Substitutions in a nanobody designed against Fe2+ transport system protein A

The target is Fe2+ transport system protein A from Methanosarcinaceae.

Target sequence: MTPPIPLAMVSEGTETKVAGINASRSLADRLKAMGFIEDCPIKVTRDHMGSLIVEISGCKYALGKGMASKILVRPIN

Starting nanobody, numbered sequentially along the chain: QVQLQESGGGLVQPGGSLRLSCAASGTTLSLKNMGWYRQAPGKERELVASIRSDGDTFYAESVEGRFTISRDNVKNTLYLQMNSLKPEDTAMYYCRDYKHNSWGQGTQVTVSS

Modelled complex:
Amino acid sequence: MTPPIPLAMVSEGTETKVAGINASRSLADRLKAMGFIEDCPIKVTRDHMGSLIVEISGCKYALGKGMASKILVRPIN
Amino acid sequence: QVQLQESGGGLVQPGGSLRLSCAASGTTLSLKNMGWYRQAPGKERELVASIRSDGDTFYAESVEGRFTISRDNVKNTLYLQMNSLKPEDTAMYYCRDYKHNSWGQGTQVTVSS
């Protein structure tokens, strides 16, 4: 079983799904409320300077790279 | 084809230091997101440190302040400098190319009194 990939390491345009959140309970709960829920499709649409633009459930969010490093994903294919 | 080869592991006393190397061929490391992982016997492979193509680095809490990930673009080599080693750092260490989902063969680090 290959370990999941931090979202911060995913190339733009790669279609993935949320595999977990490696963060404190408080931060993980906030991310889940935003839609970062296991098996949900997620894509990095832009990797720009200090943040990543990600799309999940039709919404776009700007995530700091530190936060993105705590969201774990797996490629869908 | 991307090929990764780790080296630099060995036996070291607690408090000691090692520098692991990951030599790459078939890819240019300066353009890639890379990571170091480790696996102790009976445990799952876990992320230790990662580095983005833009140079940003991230570390597991258990190694932050003690380990440093870096790369040498001239030698096309990824490094993990491990200081203040503890027995719980004992593991097989692997480098990973995230784009190609490629792994090296691993290098053993053993920290023993």
């Amino acid at each position: 079983m290959t370990p999941p990939i931090p979202l911060a390491m995913v190339s733009e345009g790669t279609e993935t799904k949320v595999a977990g959140i490696n963060a404190s309970r408080s931060l993980a709960d906030r991310l889940k409320a935003m839609g970062f829920i296991e098996d949900c499709p997620i894509k990095v649409t832009r990797d720009h300077m200090g943040s990543l633009i990600v799309e999940i459930s039709g919404c776009k969010y700007a995530l700091g790279k530190g936060m993105a490093s705590k969201i774990l994903v797996r490629p869908i294919n | 084809q991307v090929q990764l080869q780790e080296s630099g592991g060995g036996l070291v006393q607690p408090g000691g230091s090692l520098r692991l190397s990951c030599a790459a061929s078939g890819t240019t490391l300066s353009l890639k997101n890379m990571g170091w992982y480790r696996q102790a016997p009976g445990k799952e492979r876990e992320l230790v440190a990662s580095i983005r193509s833009d140079g940003d680095t991230f570390y597991a809490e258990s190694v932050e302040g003690r380990f440093t990930i870096s790369r040498d673009n001239v030698k096309n080599t990824l490094y993990l400098q491990m200081n203040s080693l503890k027995p719980e750092d004992t593991a097989m260490y692997y480098c990973r190319d995230y784009k190609h989902n490629s792994w090296g063969q691993g290098t053993q680090v053993t920290v023993s009194s």

All structures and binding outcomes here are predictions from a modeled interface, not measurements.

In trial 1, binding with D54Y is predicted to worsen relative to the starting design. Asp54, in the nanobody's CDR2, forms a salt bridge with target Lys65, whereas tyrosine finds no stable partner. Losing that bridge probably costs more than is gained by removing a negative charge near target Asp47.

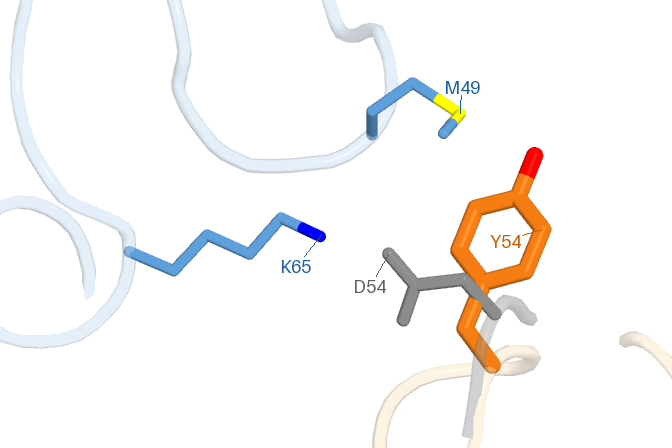
D54Y with target Met49 and Lys65, showing the old side chain in gray, the new one in orange and target residues in blue. Throughout, dashed lines are the polar contacts of just the one model drawn; some don't hold up in repeat predictions, and the text doesn't count them.

In trial 2, the predicted effect of N101D on affinity is beneficial, and the variant becomes the current lead. This CDR3 position only grazes target Thr2, whether it holds asparagine or aspartate, so the contacts do not explain the gain.

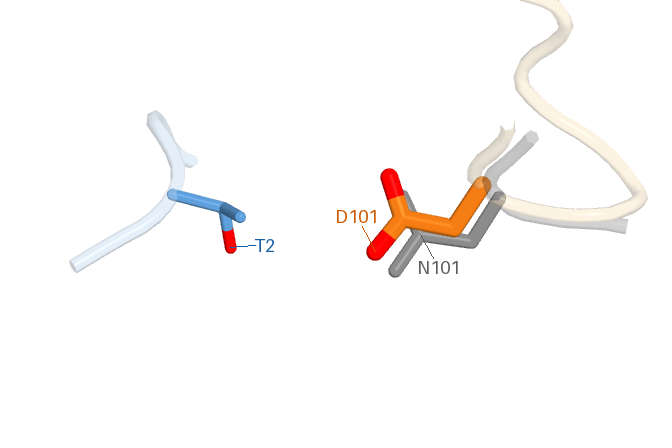
N101D with target Thr2.

In the D56W variant of trial 3, the modeled interaction with the target is strengthened, and the substitution is carried forward. Asp56 in CDR2 gives up a salt bridge to target Lys65, and tryptophan instead lies against target Met9, Lys65, Gly66 and Ser69. Nanobody Phe58 loses its contacts with the first three. The broad indole ring seems to cover this helical patch well enough to repay both losses.

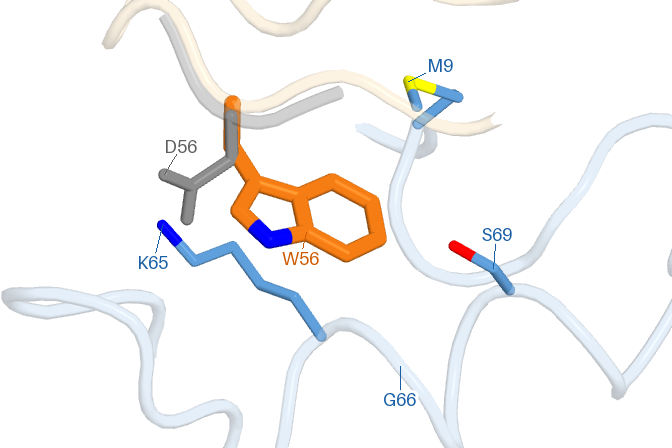
D56W with target Met9, Lys65, Gly66 and Ser69.

When Y98M is modeled in trial 4, the complex is strongly destabilized. Methionine at this CDR3 position touches target Ile5, Pro6 and Met9, just as tyrosine does, and nanobody Asp101 even gains a hydrogen bond to target Thr2. The contacts alone do not account for the drop, although a flat, rigid ring may fit this nonpolar surface better than a flexible chain.

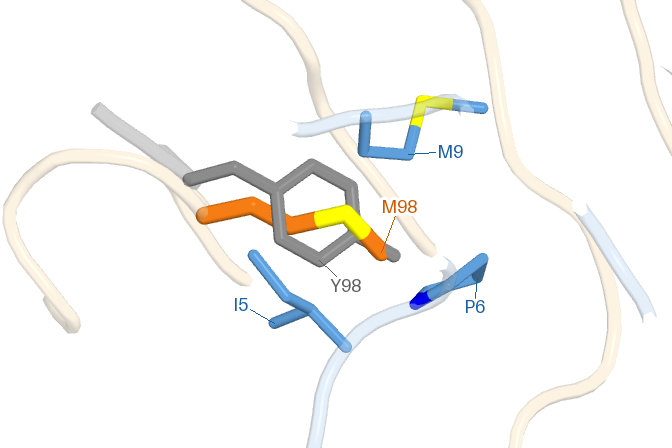
Y98M with target Ile5, Pro6 and Met9.

Under N33L in trial 5, interaction with the target is expected to be strongly disfavored. Asn33 in CDR1 rests against target Met9 and hydrogen-bonds to its backbone. Leucine is similar in size, but its side chain cannot make that bond. This is a plausible cause, though the variant yields no reliable model of the complex in which to check it.

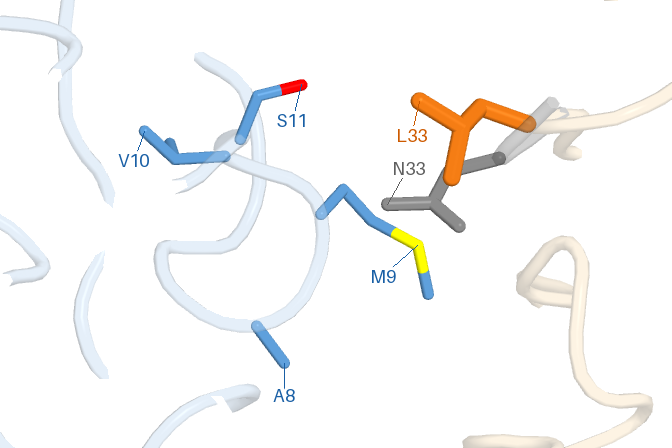
N33L with target Ala8, Met9, Val10 and Ser11.

In trial 6, predicted binding with I51L holds about level, and the current lead is retained. Both isomers at this CDR2 position make only marginal contact with target Met9, so moving the side-chain branch probably changes little at the interface.

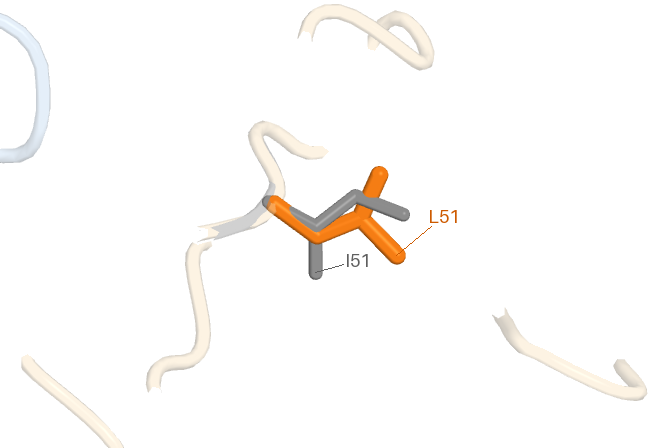
I51L, with no target residue near enough to be drawn.

In trial 7, the computed effect of Y98N on affinity is strongly detrimental. Asparagine trades the ring's packing against target Ile5, Pro6 and Met9 for a hydrogen bond to the Met9 backbone. Nanobody Tyr37 and Leu47 now reach target Ile5, and nanobody Phe58 reaches target Pro6. However, nanobody Asn33 loses its packing against target Met9, and nanobody Arg96 its hydrogen bond to the target Pro3 backbone. A small polar group appears to be a poor replacement for the aromatic surface.

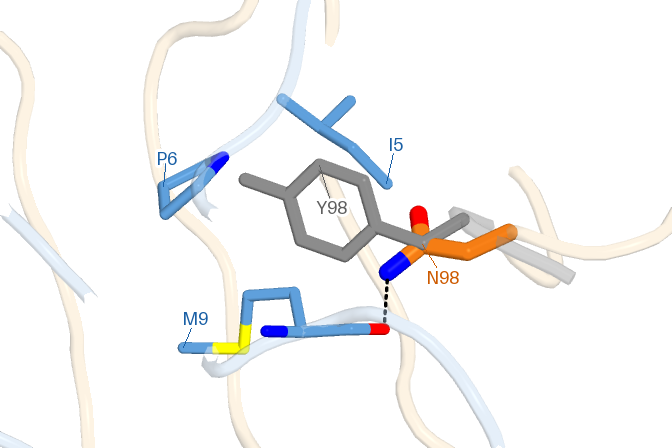
Y98N with target Ile5, Pro6 and Met9.

In the N33Y variant of trial 8, the predicted interaction is weakened. Tyrosine still lies against target Met9, but the backbone hydrogen bond is gone, and nanobody Trp56 loses its own contact with that methionine. Together with the leucine result, this suggests that position 33 needs a compact side chain able to bond to the target backbone.

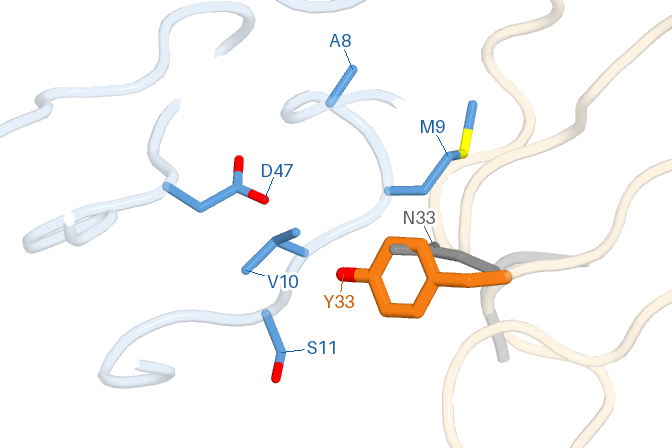
N33Y with target Ala8, Met9, Val10, Ser11 and Asp47.

When F58M is modeled in trial 9, the complex is stabilized, and the substitution joins N101D+D56W in the current lead. With Trp56 nearby in CDR2, Phe58 touches only target Ser69. Methionine keeps that contact and adds target Pro6 and Met9, probably because its flexible chain can reach nonpolar surface beside the tryptophan that a second ring cannot.

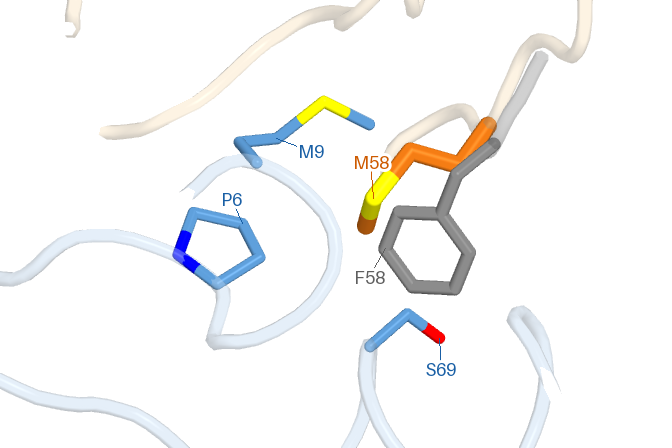
F58M with target Pro6, Met9 and Ser69.

Under K32Y in trial 10, interaction with the target is expected to be essentially unaffected, and the substitution is not kept. Neither lysine nor tyrosine at this CDR1 position makes a lasting target contact, which may explain why exchanging a charge for a ring matters so little.

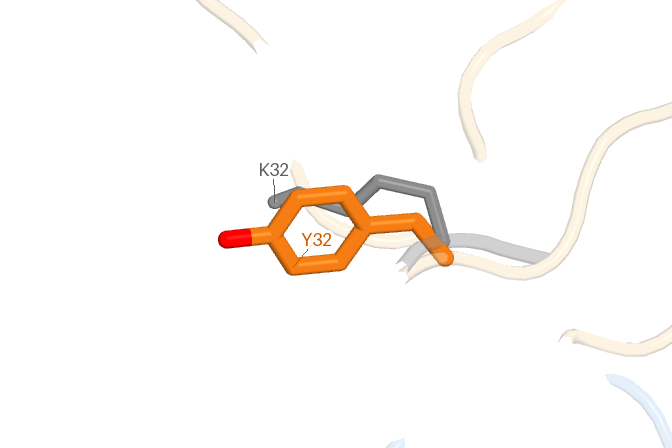
K32Y, with no target residue near enough to be drawn.

In trial 11, predicted binding with I51L, now tested alongside Met58, again holds. Either side chain merely brushes target Met9, consistent with a peripheral role, and the current lead keeps Ile51.

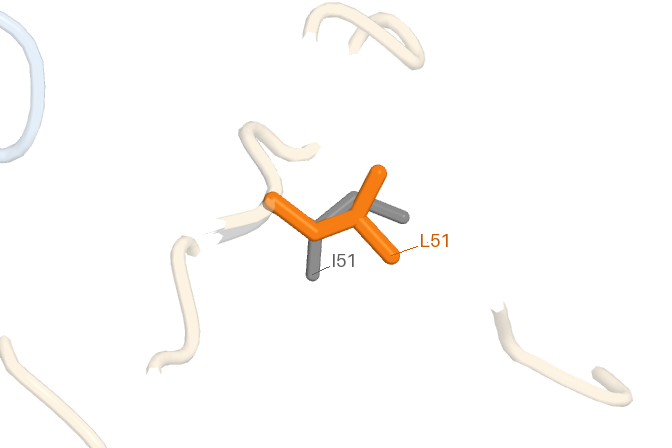
I51L, with no target residue within drawing range.

In trial 12, the predicted effect of D54K on affinity is detrimental. Reversing the charge removes the salt bridge to target Lys65, and the new lysine makes no persistent contact in return. Tyrosine and lysine both lose this bridge and both fare worse, which points to the value of an acidic group at position 54.

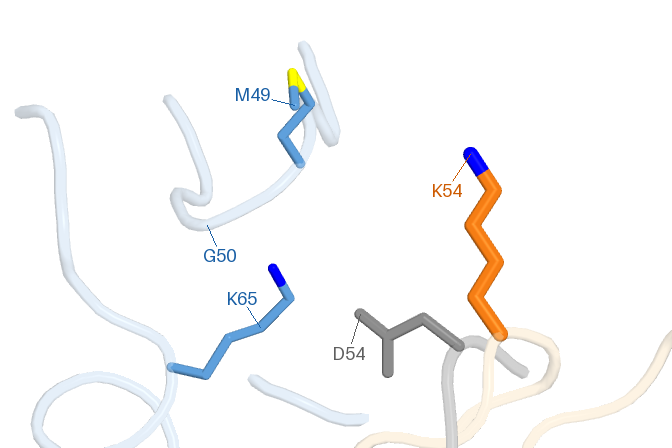
D54K with target Met49, Gly50 and Lys65.

In the R52S variant of trial 13, the modeled interaction is weakened. Arg52 in CDR2 hydrogen-bonds to the backbone of target Ala8, forms a salt bridge with target Asp47 and lies along target Met9 and Lys65. Serine retains only the Met9 contact, and nanobody Tyr37 also loses a hydrogen bond to the target Pro4 backbone. Arginine's reach and polar bonds apparently outweigh any repulsion from the nearby target Lys65.

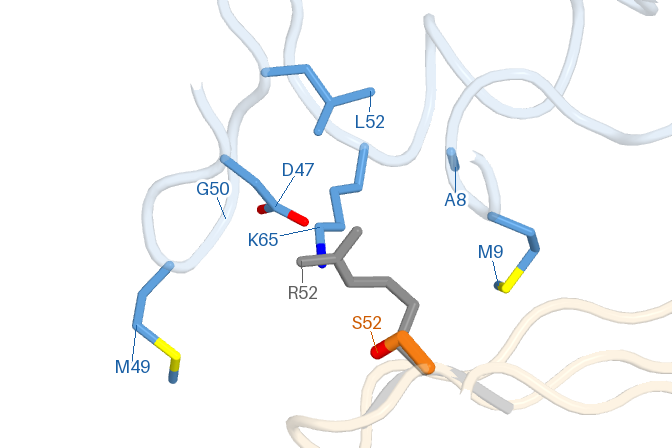
R52S with target residues including Ala8, Met9, Asp47 and Lys65.

When R52I is modeled in trial 14, the complex is strongly destabilized. No dependable binding geometry emerges, so the new contacts are unknown. Isoleucine can supply neither arginine's salt bridge nor its hydrogen bond, and its branched, nonpolar bulk may be harder to accommodate than a small serine.

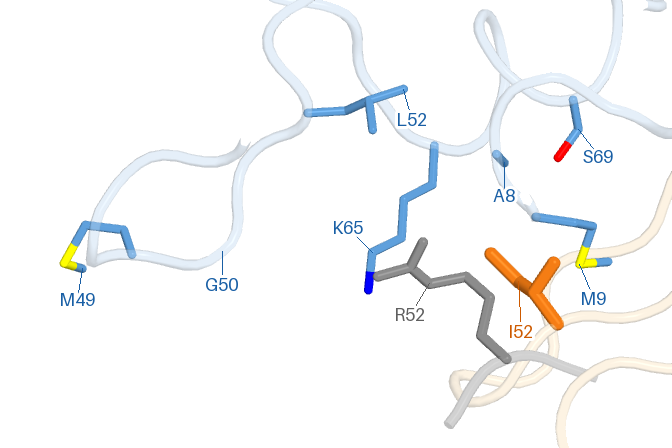
R52I with target residues including Ala8, Met9 and Lys65.

Under Y98N, retested with Met58 present in trial 15, interaction is again expected to be strongly disfavored. Asparagine touches target Ile5 but no longer Pro6 or Met9. Nanobody Tyr37 gains contact with target Ile5 while losing its bond to the target Pro4 backbone, and nanobody Asp101 gains a hydrogen bond to target Thr2. Nanobody Arg52 and Trp56 lose packing against target Lys65 and Gly66, respectively. In both backgrounds, removing the ring seems to unsettle the wider interface.

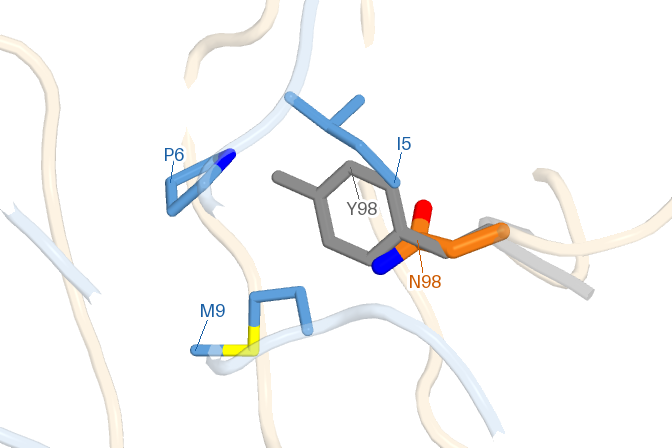
Y98N with target Ile5, Pro6 and Met9.

In trial 16, binding with W56Y is predicted to worsen. Tyrosine stays against target Lys65 but gives up target Met9, Gly66 and Ser69. Aromatic character alone therefore seems insufficient, and the larger indole is probably needed to span the patch.

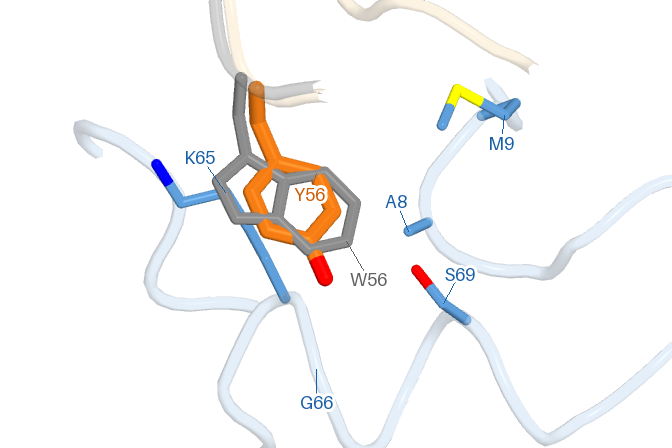
W56Y with target Ala8, Met9, Lys65, Gly66 and Ser69.

In trial 17, the computed effect of R52P on affinity is strongly detrimental. The variant cannot be placed on the target with confidence. Proline lacks the long, charged side chain that reaches target Ala8 and Asp47, and its constrained backbone may also distort CDR2.

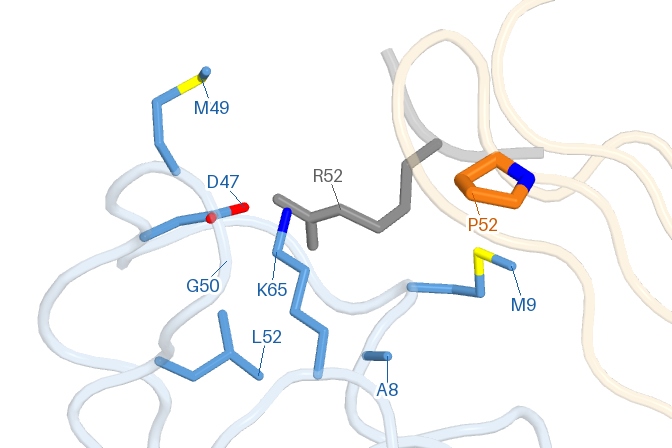
R52P with target residues including Ala8, Met9, Asp47 and Lys65.

In the W56S variant of trial 18, the predicted interaction is greatly weakened. Tryptophan's broad packing shrinks to a glancing contact with target Lys65, and nanobody Arg96 loses contact with target Ile5. The charge of nanobody Arg52 is no longer close to that of target Lys65, but any relief does not compensate. The decline from tryptophan through tyrosine to serine suggests that coverage of this surface is what matters.

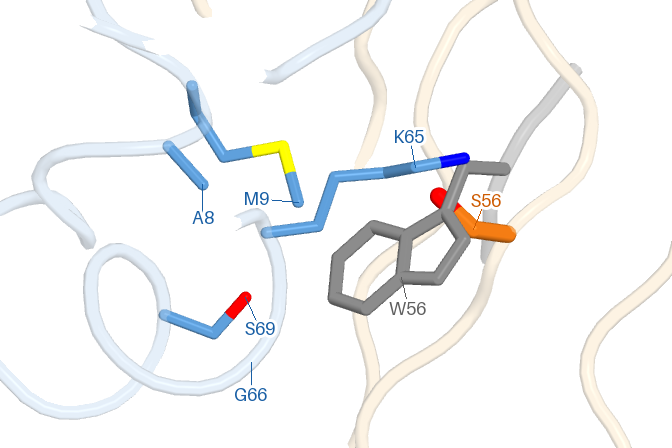
W56S with target Ala8, Met9, Lys65, Gly66 and Ser69.

The best design overall is D56W+F58M+N101D, which has a confidently modeled interface and is predicted to bind far better than the starting nanobody.

Final sequence: QVQLQESGGGLVQPGGSLRLSCAASGTTLSLKNMGWYRQAPGKERELVASIRSDGWTMYAESVEGRFTISRDNVKNTLYLQMNSLKPEDTAMYYCRDYKHDSWGQGTQVTVSS

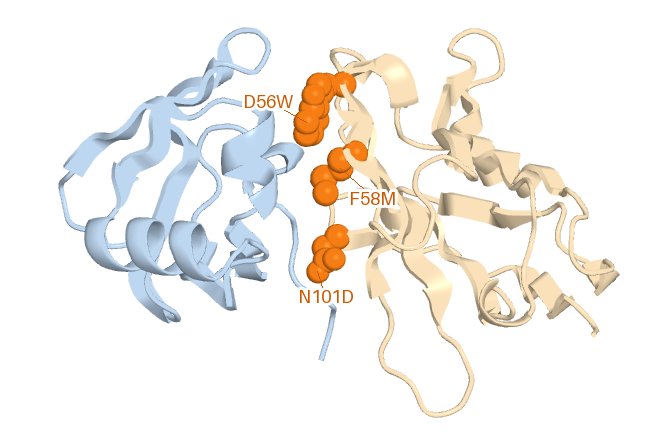
The final complex, with the target in pale blue, the nanobody in pale orange and side chains that differ from the start as orange spheres.

The predictions favor a binder that surrounds target Met9 and covers both the proline-rich stretch before it and the helical patch at target Lys65, Gly66 and Ser69. On the nanobody, this calls for a large aromatic side chain at position 56, best supplied by tryptophan, a flexible methionine at 58 beside it, and the tyrosine ring at 98. The favored polar anchors are nanobody Asn33 for the target Met9 backbone, Arg52 for the target Ala8 backbone and Asp47, and Asp54 for target Lys65. Nanobody Asp101 is also favored, for reasons the contacts leave unclear.

Nanobody Tyr37, Arg45, Leu47 and Trp103 in the framework, with Arg96 in CDR3, contact the target from Pro3 to Pro6, but their preferences are untested. The substitutions tried at nanobody positions 32 and 51 make little predicted difference. The predictions argue against shrinking Trp56, removing the ring of Tyr98, or replacing Asn33, Arg52 or Asp54 with side chains that give up their hydrogen bonds or salt bridges.